Student: The target is a CinA family protein from Corynebacterium, possibly just one domain: MISREAVTAMVEGVCRLTGAEPAVAVSGSAGPHEQEGQPAGTVWIAVSVDHRVRSEKKHCDGEPEEVLVATEKRALEFLVEEMEREARQ

The starting binder is a nanobody, numbered sequentially along its chain: QVQLQESGGGLVQAGGSLRLSCAASGSSSNPIYAGWYRQAPGKQRELVAHSTIFGNTYYADSVKGRFTISRDNAKNTVYLQMNSLKPEDTAVYYCNAYYLDRGGIAHEYWGQGTQVTVSS

Predicted structure:
Amino acid sequence: MISREAVTAMVEGVCRLTGAEPAVAVSGSAGPHEQEGQPAGTVWIAVSVDHRVRSEKKHCDGEPEEVLVATEKRALEFLVEEMEREARQ
Amino acid sequence: QVQLQESGGGLVQAGGSLRLSCAASGSSSNPIYAGWYRQAPGKQRELVAHSTIFGNTYYADSVKGRFTISRDNAKNTVYLQMNSLKPEDTAVYYCNAYYLDRGGIAHEYWGQGTQVTVSS
């Protein structure tokens, strides 16, 4: 499932089952072929911080391994950005 | 299991300086988010400063220009340099850090606290 709804459900599910936040989840296609009508390198990332879920879509160029590395890096960046925002409130 | 240990607190005269350290053990990775909080008697714990794994920092208005947070990732240690100390800075200072696991959960840890007392 490569969608905003799917990755949001994944992060909400992890938080519900574990009782733990902050959390991040990813869903996407590393390729080499498209999946679910999405080009190879299409990823969704969701983060949950202070009971608020945010999500984003990203396209990552390159071979499947390069897509995985880029996805992990962006997921970490997104999570940390949201943690900073919440800590300043 | 990660354990955080603060050190460097003590008694100092107003205008003086202290350097707090927060050393982490039990993890081979660095925290994705680390910060210093303080709590004075009868008050709520408040954020003083934080630093992220990407090098972004934040300071509470009451300490800007006087306090500096830094990291030594090789030692898994976070520092708080405290200059131009005021009696109002008197508090127990706590280290806080989050470590990300392989499942995408950021686990929160707190130190036991170190007392800082600033005399006039």

How does it sit?

Tutor: Binder Ile32, Tyr33, Leu47, His50, Thr52, Phe54 and Tyr58 cover a target helix between Leu76 and Arg88. In CDR3, Gly104 and Ala106 form backbone hydrogen bonds with target Val24 and Pro22. All structures and outcomes here are computed, and none is measured. Each step is compared with the reference, the best design so far.

Student: Is asparagine in place of Thr52, with tryptophan in place of Phe54, likely to hurt the interaction?

Tutor: No, it is predicted to help, and this becomes the reference. In CDR2, Asn52 keeps threonine's contacts with target Val80 and Glu84 and adds a hydrogen bond to Glu84. Trp54 lays a larger ring over target Leu76, Glu77 and Val80. Either could contribute.

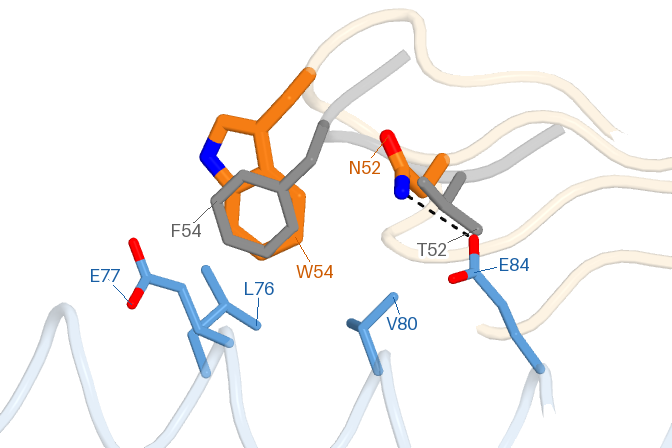
Replacements at 52 and 54, old side chains gray and new orange, with target Leu76, Glu77, Val80 and Glu84 in blue. Only one of the repeated predictions is pictured each time, with dashes for its possible hydrogen bonds; the discussion ignores those that don't recur across predictions.

Student: Is valine in place of Gly104 neutral?

Tutor: No, it is predicted to be very detrimental. The backbone bond to target Val24 survives, so the contacts don't explain it. Perhaps the loop needs glycine's conformational freedom.

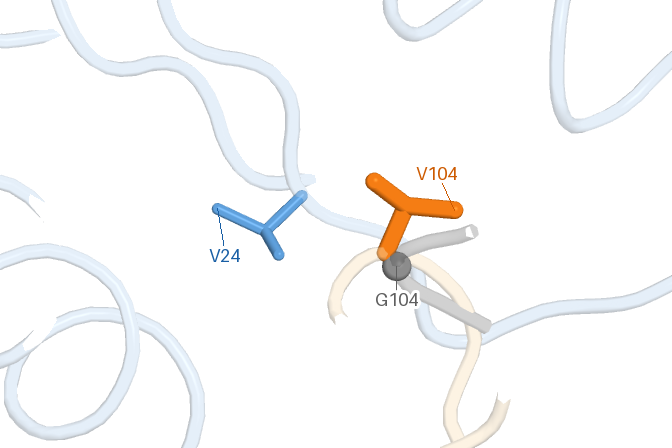
Valine at 104, with target Val24.

Student: How would binding shift with asparagine in place of Tyr33 and isoleucine in place of Tyr58?

Tutor: It is expected to weaken sharply, with no reliable placement of the binder. The lost rings cover target Met83, Glu84 and Ala87 from position 33, and Arg88 from 58. Either loss could matter.

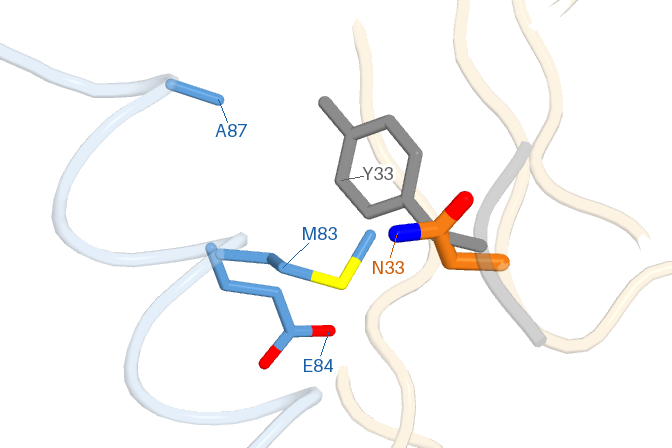
Asparagine at 33, overlaid on the earlier pose, with target Met83, Glu84 and Ala87.

Student: Does threonine in place of Asn52, with arginine in place of Tyr58, make a better binder?

Tutor: No, a much worse one by prediction, with an uncertain pose. It gives up asparagine's bond to target Glu84 and puts a positive charge near target Arg88, possibly repelling it.

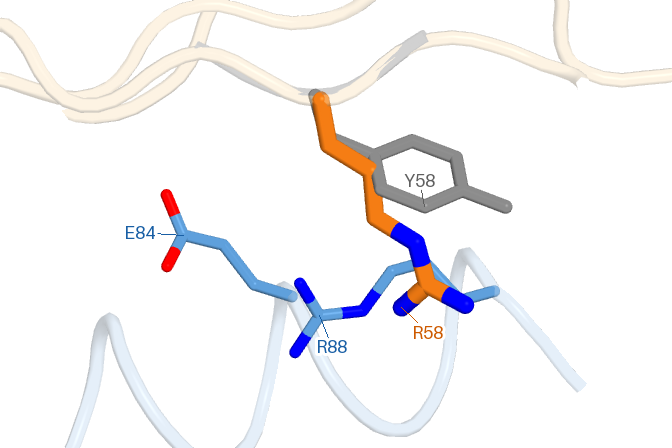
Arginine at 58, overlaid on the earlier pose, with target Glu84 and Arg88.

Student: Would arginine in place of Tyr33 hurt?

Tutor: Yes, severely in the prediction, which finds no dependable pose. Although target Glu84 is nearby, a charged group probably suits the nonpolar Met83 and Ala87 poorly.

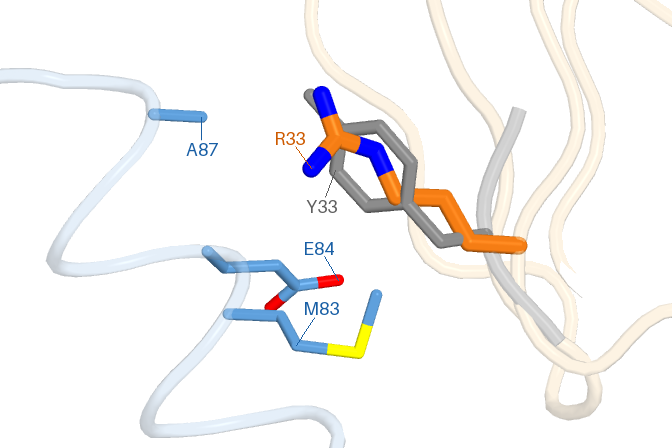
Arginine at 33, with target Met83, Glu84 and Ala87.

Student: Is arginine in place of Trp54, with threonine in place of Gly104, neutral?

Tutor: No, predicted binding falls steeply, and the placement is unclear. The ring covering target Leu76 and Val80 goes, but so does the glycine, so I can't divide the blame.

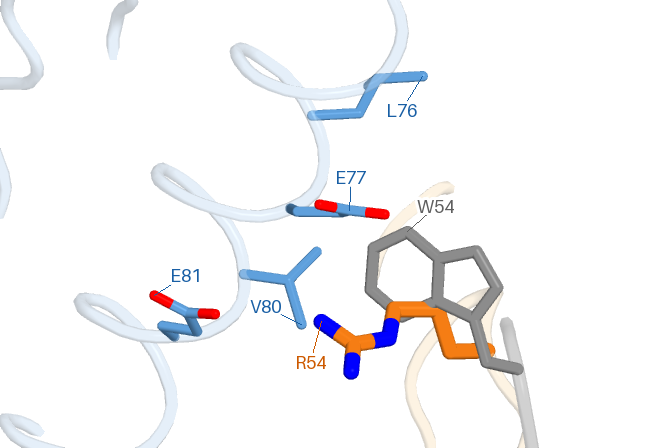
Arginine at 54, with target Leu76, Glu77, Val80 and Glu81.

Student: What happens with leucine in place of Ile32 and methionine in place of Gly104?

Tutor: Modelled binding weakens greatly, without a convincing pose. Leucine branches differently from the isoleucine nestled against target Leu76, Val80 and Met83, though losing glycine might suffice.

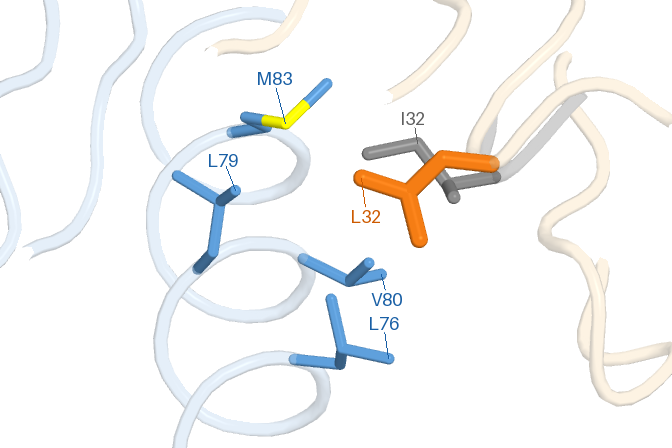
Leucine at 32, with target Leu76, Leu79, Val80 and Met83.

Student: Does methionine in place of Tyr58, with phenylalanine in place of Leu100, improve the binder?

Tutor: No, it is predicted to be far worse, with no trustworthy arrangement. The ring against target Arg88 disappears, and phenylalanine may crowd target Leu76 and Leu79, which Leu100 only grazes.

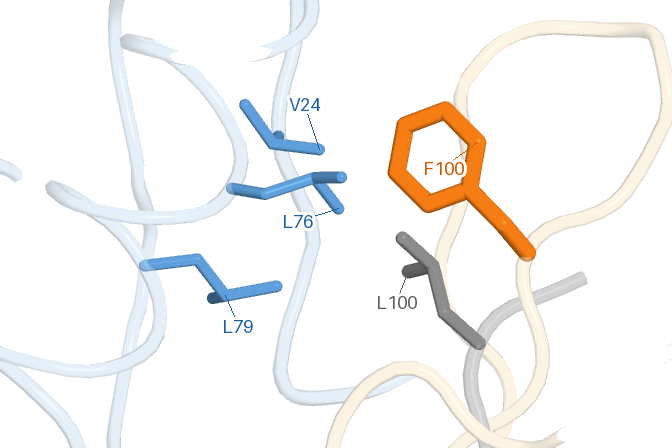
Phenylalanine at 100, with target Val24, Leu76 and Leu79.

Student: Is phenylalanine in place of Ala106 likely to hurt?

Tutor: Yes, badly: the predicted complex becomes unreliable. Alanine sits against target Pro22 and Met83 while its backbone bonds to Pro22. A ring probably cannot fit there.

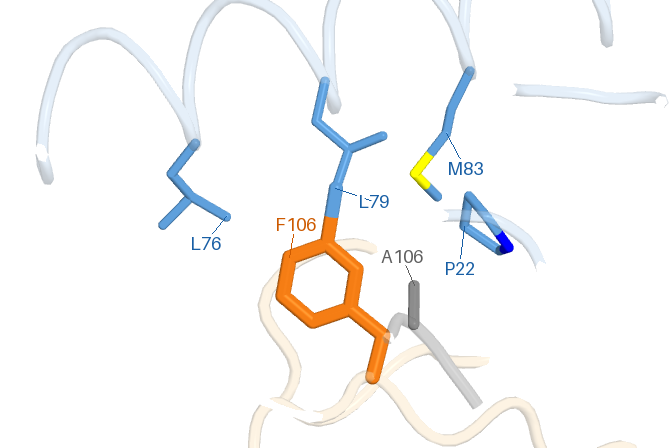
Phenylalanine at 106, with target Pro22, Leu76, Leu79 and Met83.

Student: Is tyrosine in place of His50, with proline in place of Gly104, neutral?

Tutor: No, it is computed to be highly detrimental, leaving the pose in doubt. Tyrosine is bulkier than the histidine against target Glu84, and proline, lacking a backbone NH, may disrupt pairing with target Val24.

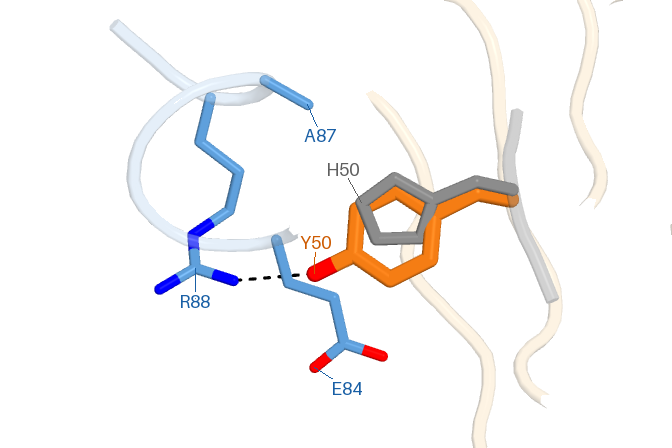
Tyrosine at 50, with target Glu84, Ala87 and Arg88.

Student: How would binding shift with arginine in place of Tyr33 and tyrosine in place of Gly104?

Tutor: It is predicted to drop sharply, with no settled placement. Arg33 is damaging alone, so this reveals little about tyrosine beside target Val24.

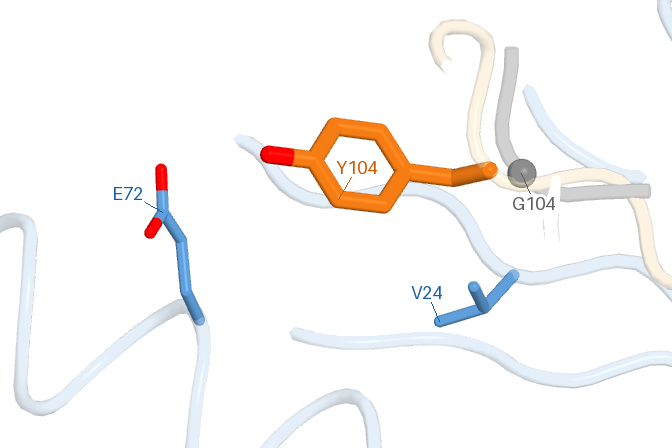
Tyrosine at 104, with target Val24 and Glu72.

Student: Does serine in place of Ala34, with arginine in place of His107, make a better binder?

Tutor: Yes, by prediction, and both enter the reference. Position 34 has no consistent target contact before or after. Arg107 just brushes target Ala20, where histidine has no lasting contact. That hardly explains the gain.

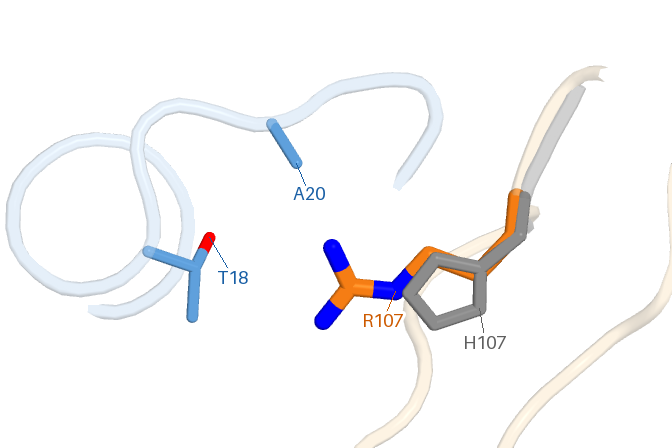
Arginine at 107, with target Thr18 and Ala20.

Student: Would arginine in place of Tyr58, with histidine in place of Arg107, hurt?

Tutor: Yes, the predicted loss is large and the pose unreliable. Earlier designs dock with His107, so I suspect the positive charge replacing the ring beside target Arg88.

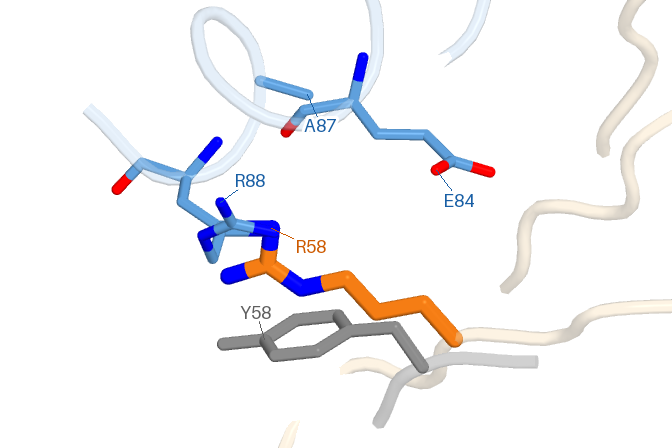
Arginine at 58, with target Glu84, Ala87 and Arg88.

Student: Is proline in place of Ile32 neutral?

Tutor: No, it is expected to be very harmful, and no clear pose emerges. Proline probably cannot fill isoleucine's space against target Leu76, Val80 and Met83, and may distort CDR1.

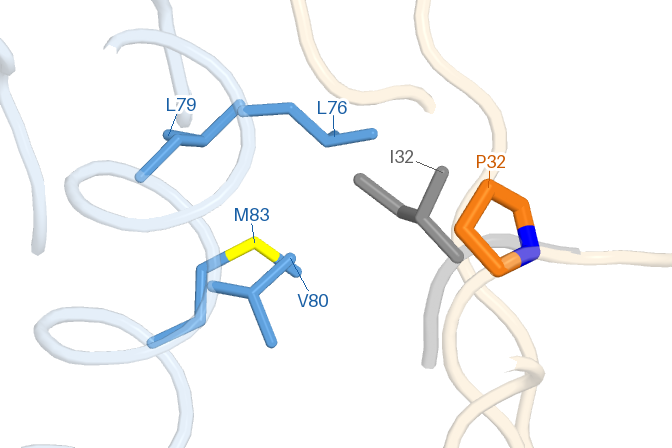
Proline at 32, overlaid on the earlier pose, with target Leu76, Leu79, Val80 and Met83.

Student: How would binding shift with leucine in place of Tyr33?

Tutor: It is predicted to strengthen, making this the reference. Leucine keeps target Met83 and Glu84 but gives up Ala87, while binder His50 gains contact with target Arg88. Unlike asparagine or arginine, leucine is nonpolar, and being smaller than tyrosine it may allow a closer fit.

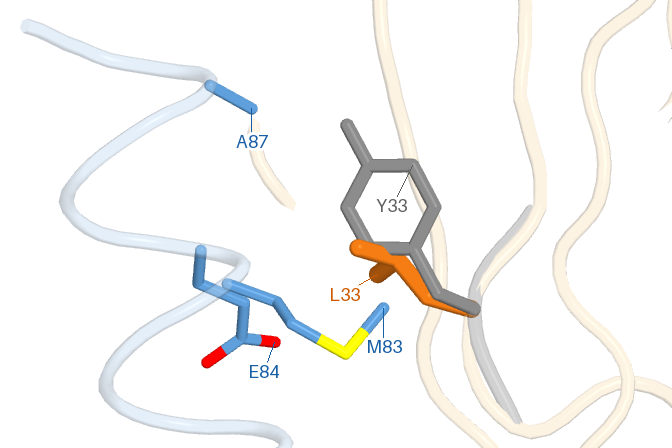
Leucine at 33, with target Met83, Glu84 and Ala87.

Student: Does aspartate in place of Asn52, with methionine in place of Leu100, improve the binder?

Tutor: No, it is predicted to be worse. Met100 skims target Leu76 and Leu79 just as leucine does. The likelier cause is Asp52, which trades the hydrogen bond to target Glu84 for a like charge beside it.

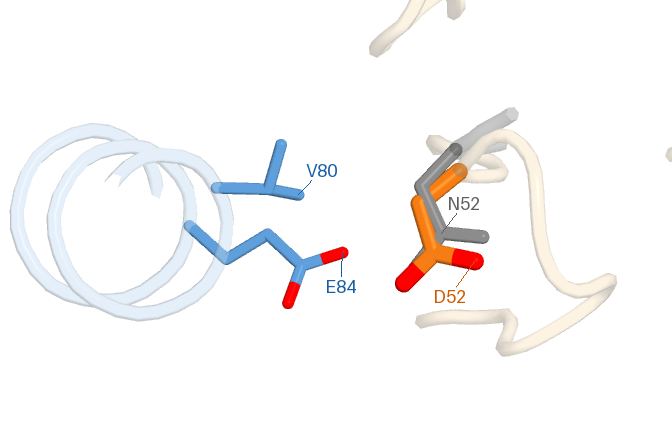
Aspartate at 52, with target Val80 and Glu84.

Student: Is arginine in place of Gly104, with leucine in place of Arg107, likely to hurt?

Tutor: Yes, greatly, according to the prediction. The backbone bond to target Val24 persists, but position 107 loses its light touch on target Ala20, and binder His50 no longer rests against target Arg88. Losing glycine is again a suspect.

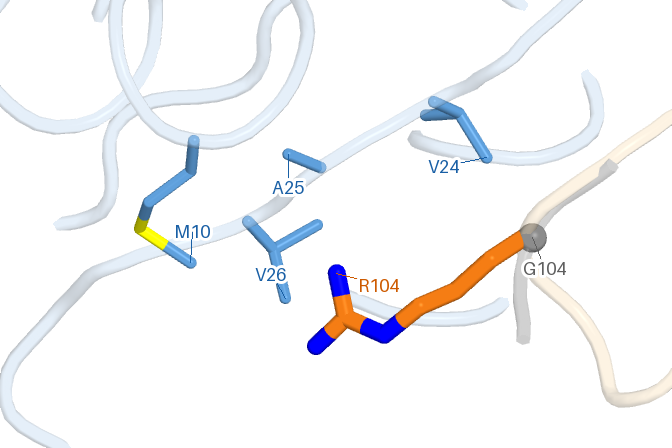
Arginine at 104, with target Met10, Val24, Ala25 and Val26.

Student: Is threonine in place of Asn52 neutral on its own?

Tutor: No, it is predicted to be detrimental. Threonine touches target Val80 and Glu84 without asparagine's hydrogen bond. Binder His50 bonds to Glu84 instead of target Arg88, and binder Leu33 loses Glu84. Asparagine's amide appears to help organize this patch.

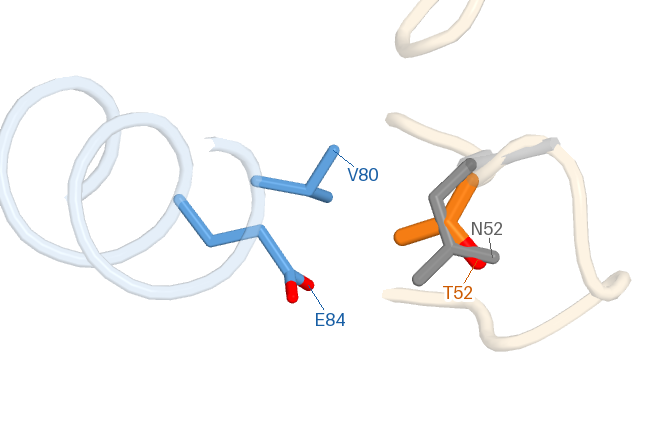
Threonine at 52, with target Val80 and Glu84.

Student: Which design comes out best?

Tutor: The one carrying Leu33, Ser34, Asn52, Trp54 and Arg107, predicted to bind far better than the start, with a confidently modelled interface: QVQLQESGGGLVQAGGSLRLSCAASGSSSNPILSGWYRQAPGKQRELVAHSNIWGNTYYADSVKGRFTISRDNAKNTVYLQMNSLKPEDTAVYYCNAYYLDRGGIAREYWGQGTQVTVSS

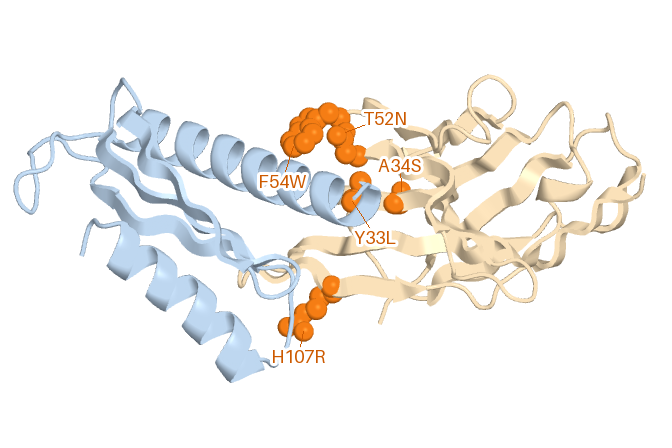
The final complex, target pale blue and binder pale orange, with changed side chains as orange spheres.

Student: What does this target want from a binder?

Tutor: The predictions favor nonpolar cover for its helix around Leu76, Val80 and Met83, supplied by binder Ile32, Leu33 and an aromatic ring at 54. Target Glu84 and Arg88 suit hydrogen-bonding partners, binder Asn52 and His50, with Tyr58 alongside, though the replacements at 50, 54 and 58 are never tested alone. Backbone pairing with target Val24 and Pro22 favors glycine at 104 and a small residue at 106. Ser34 and Arg107 help as a pair, for unclear reasons. The predictions argue against proline at 32, arginine at 33 and bulk at 104 or 106, and probably against like charges facing target Glu84 or Arg88.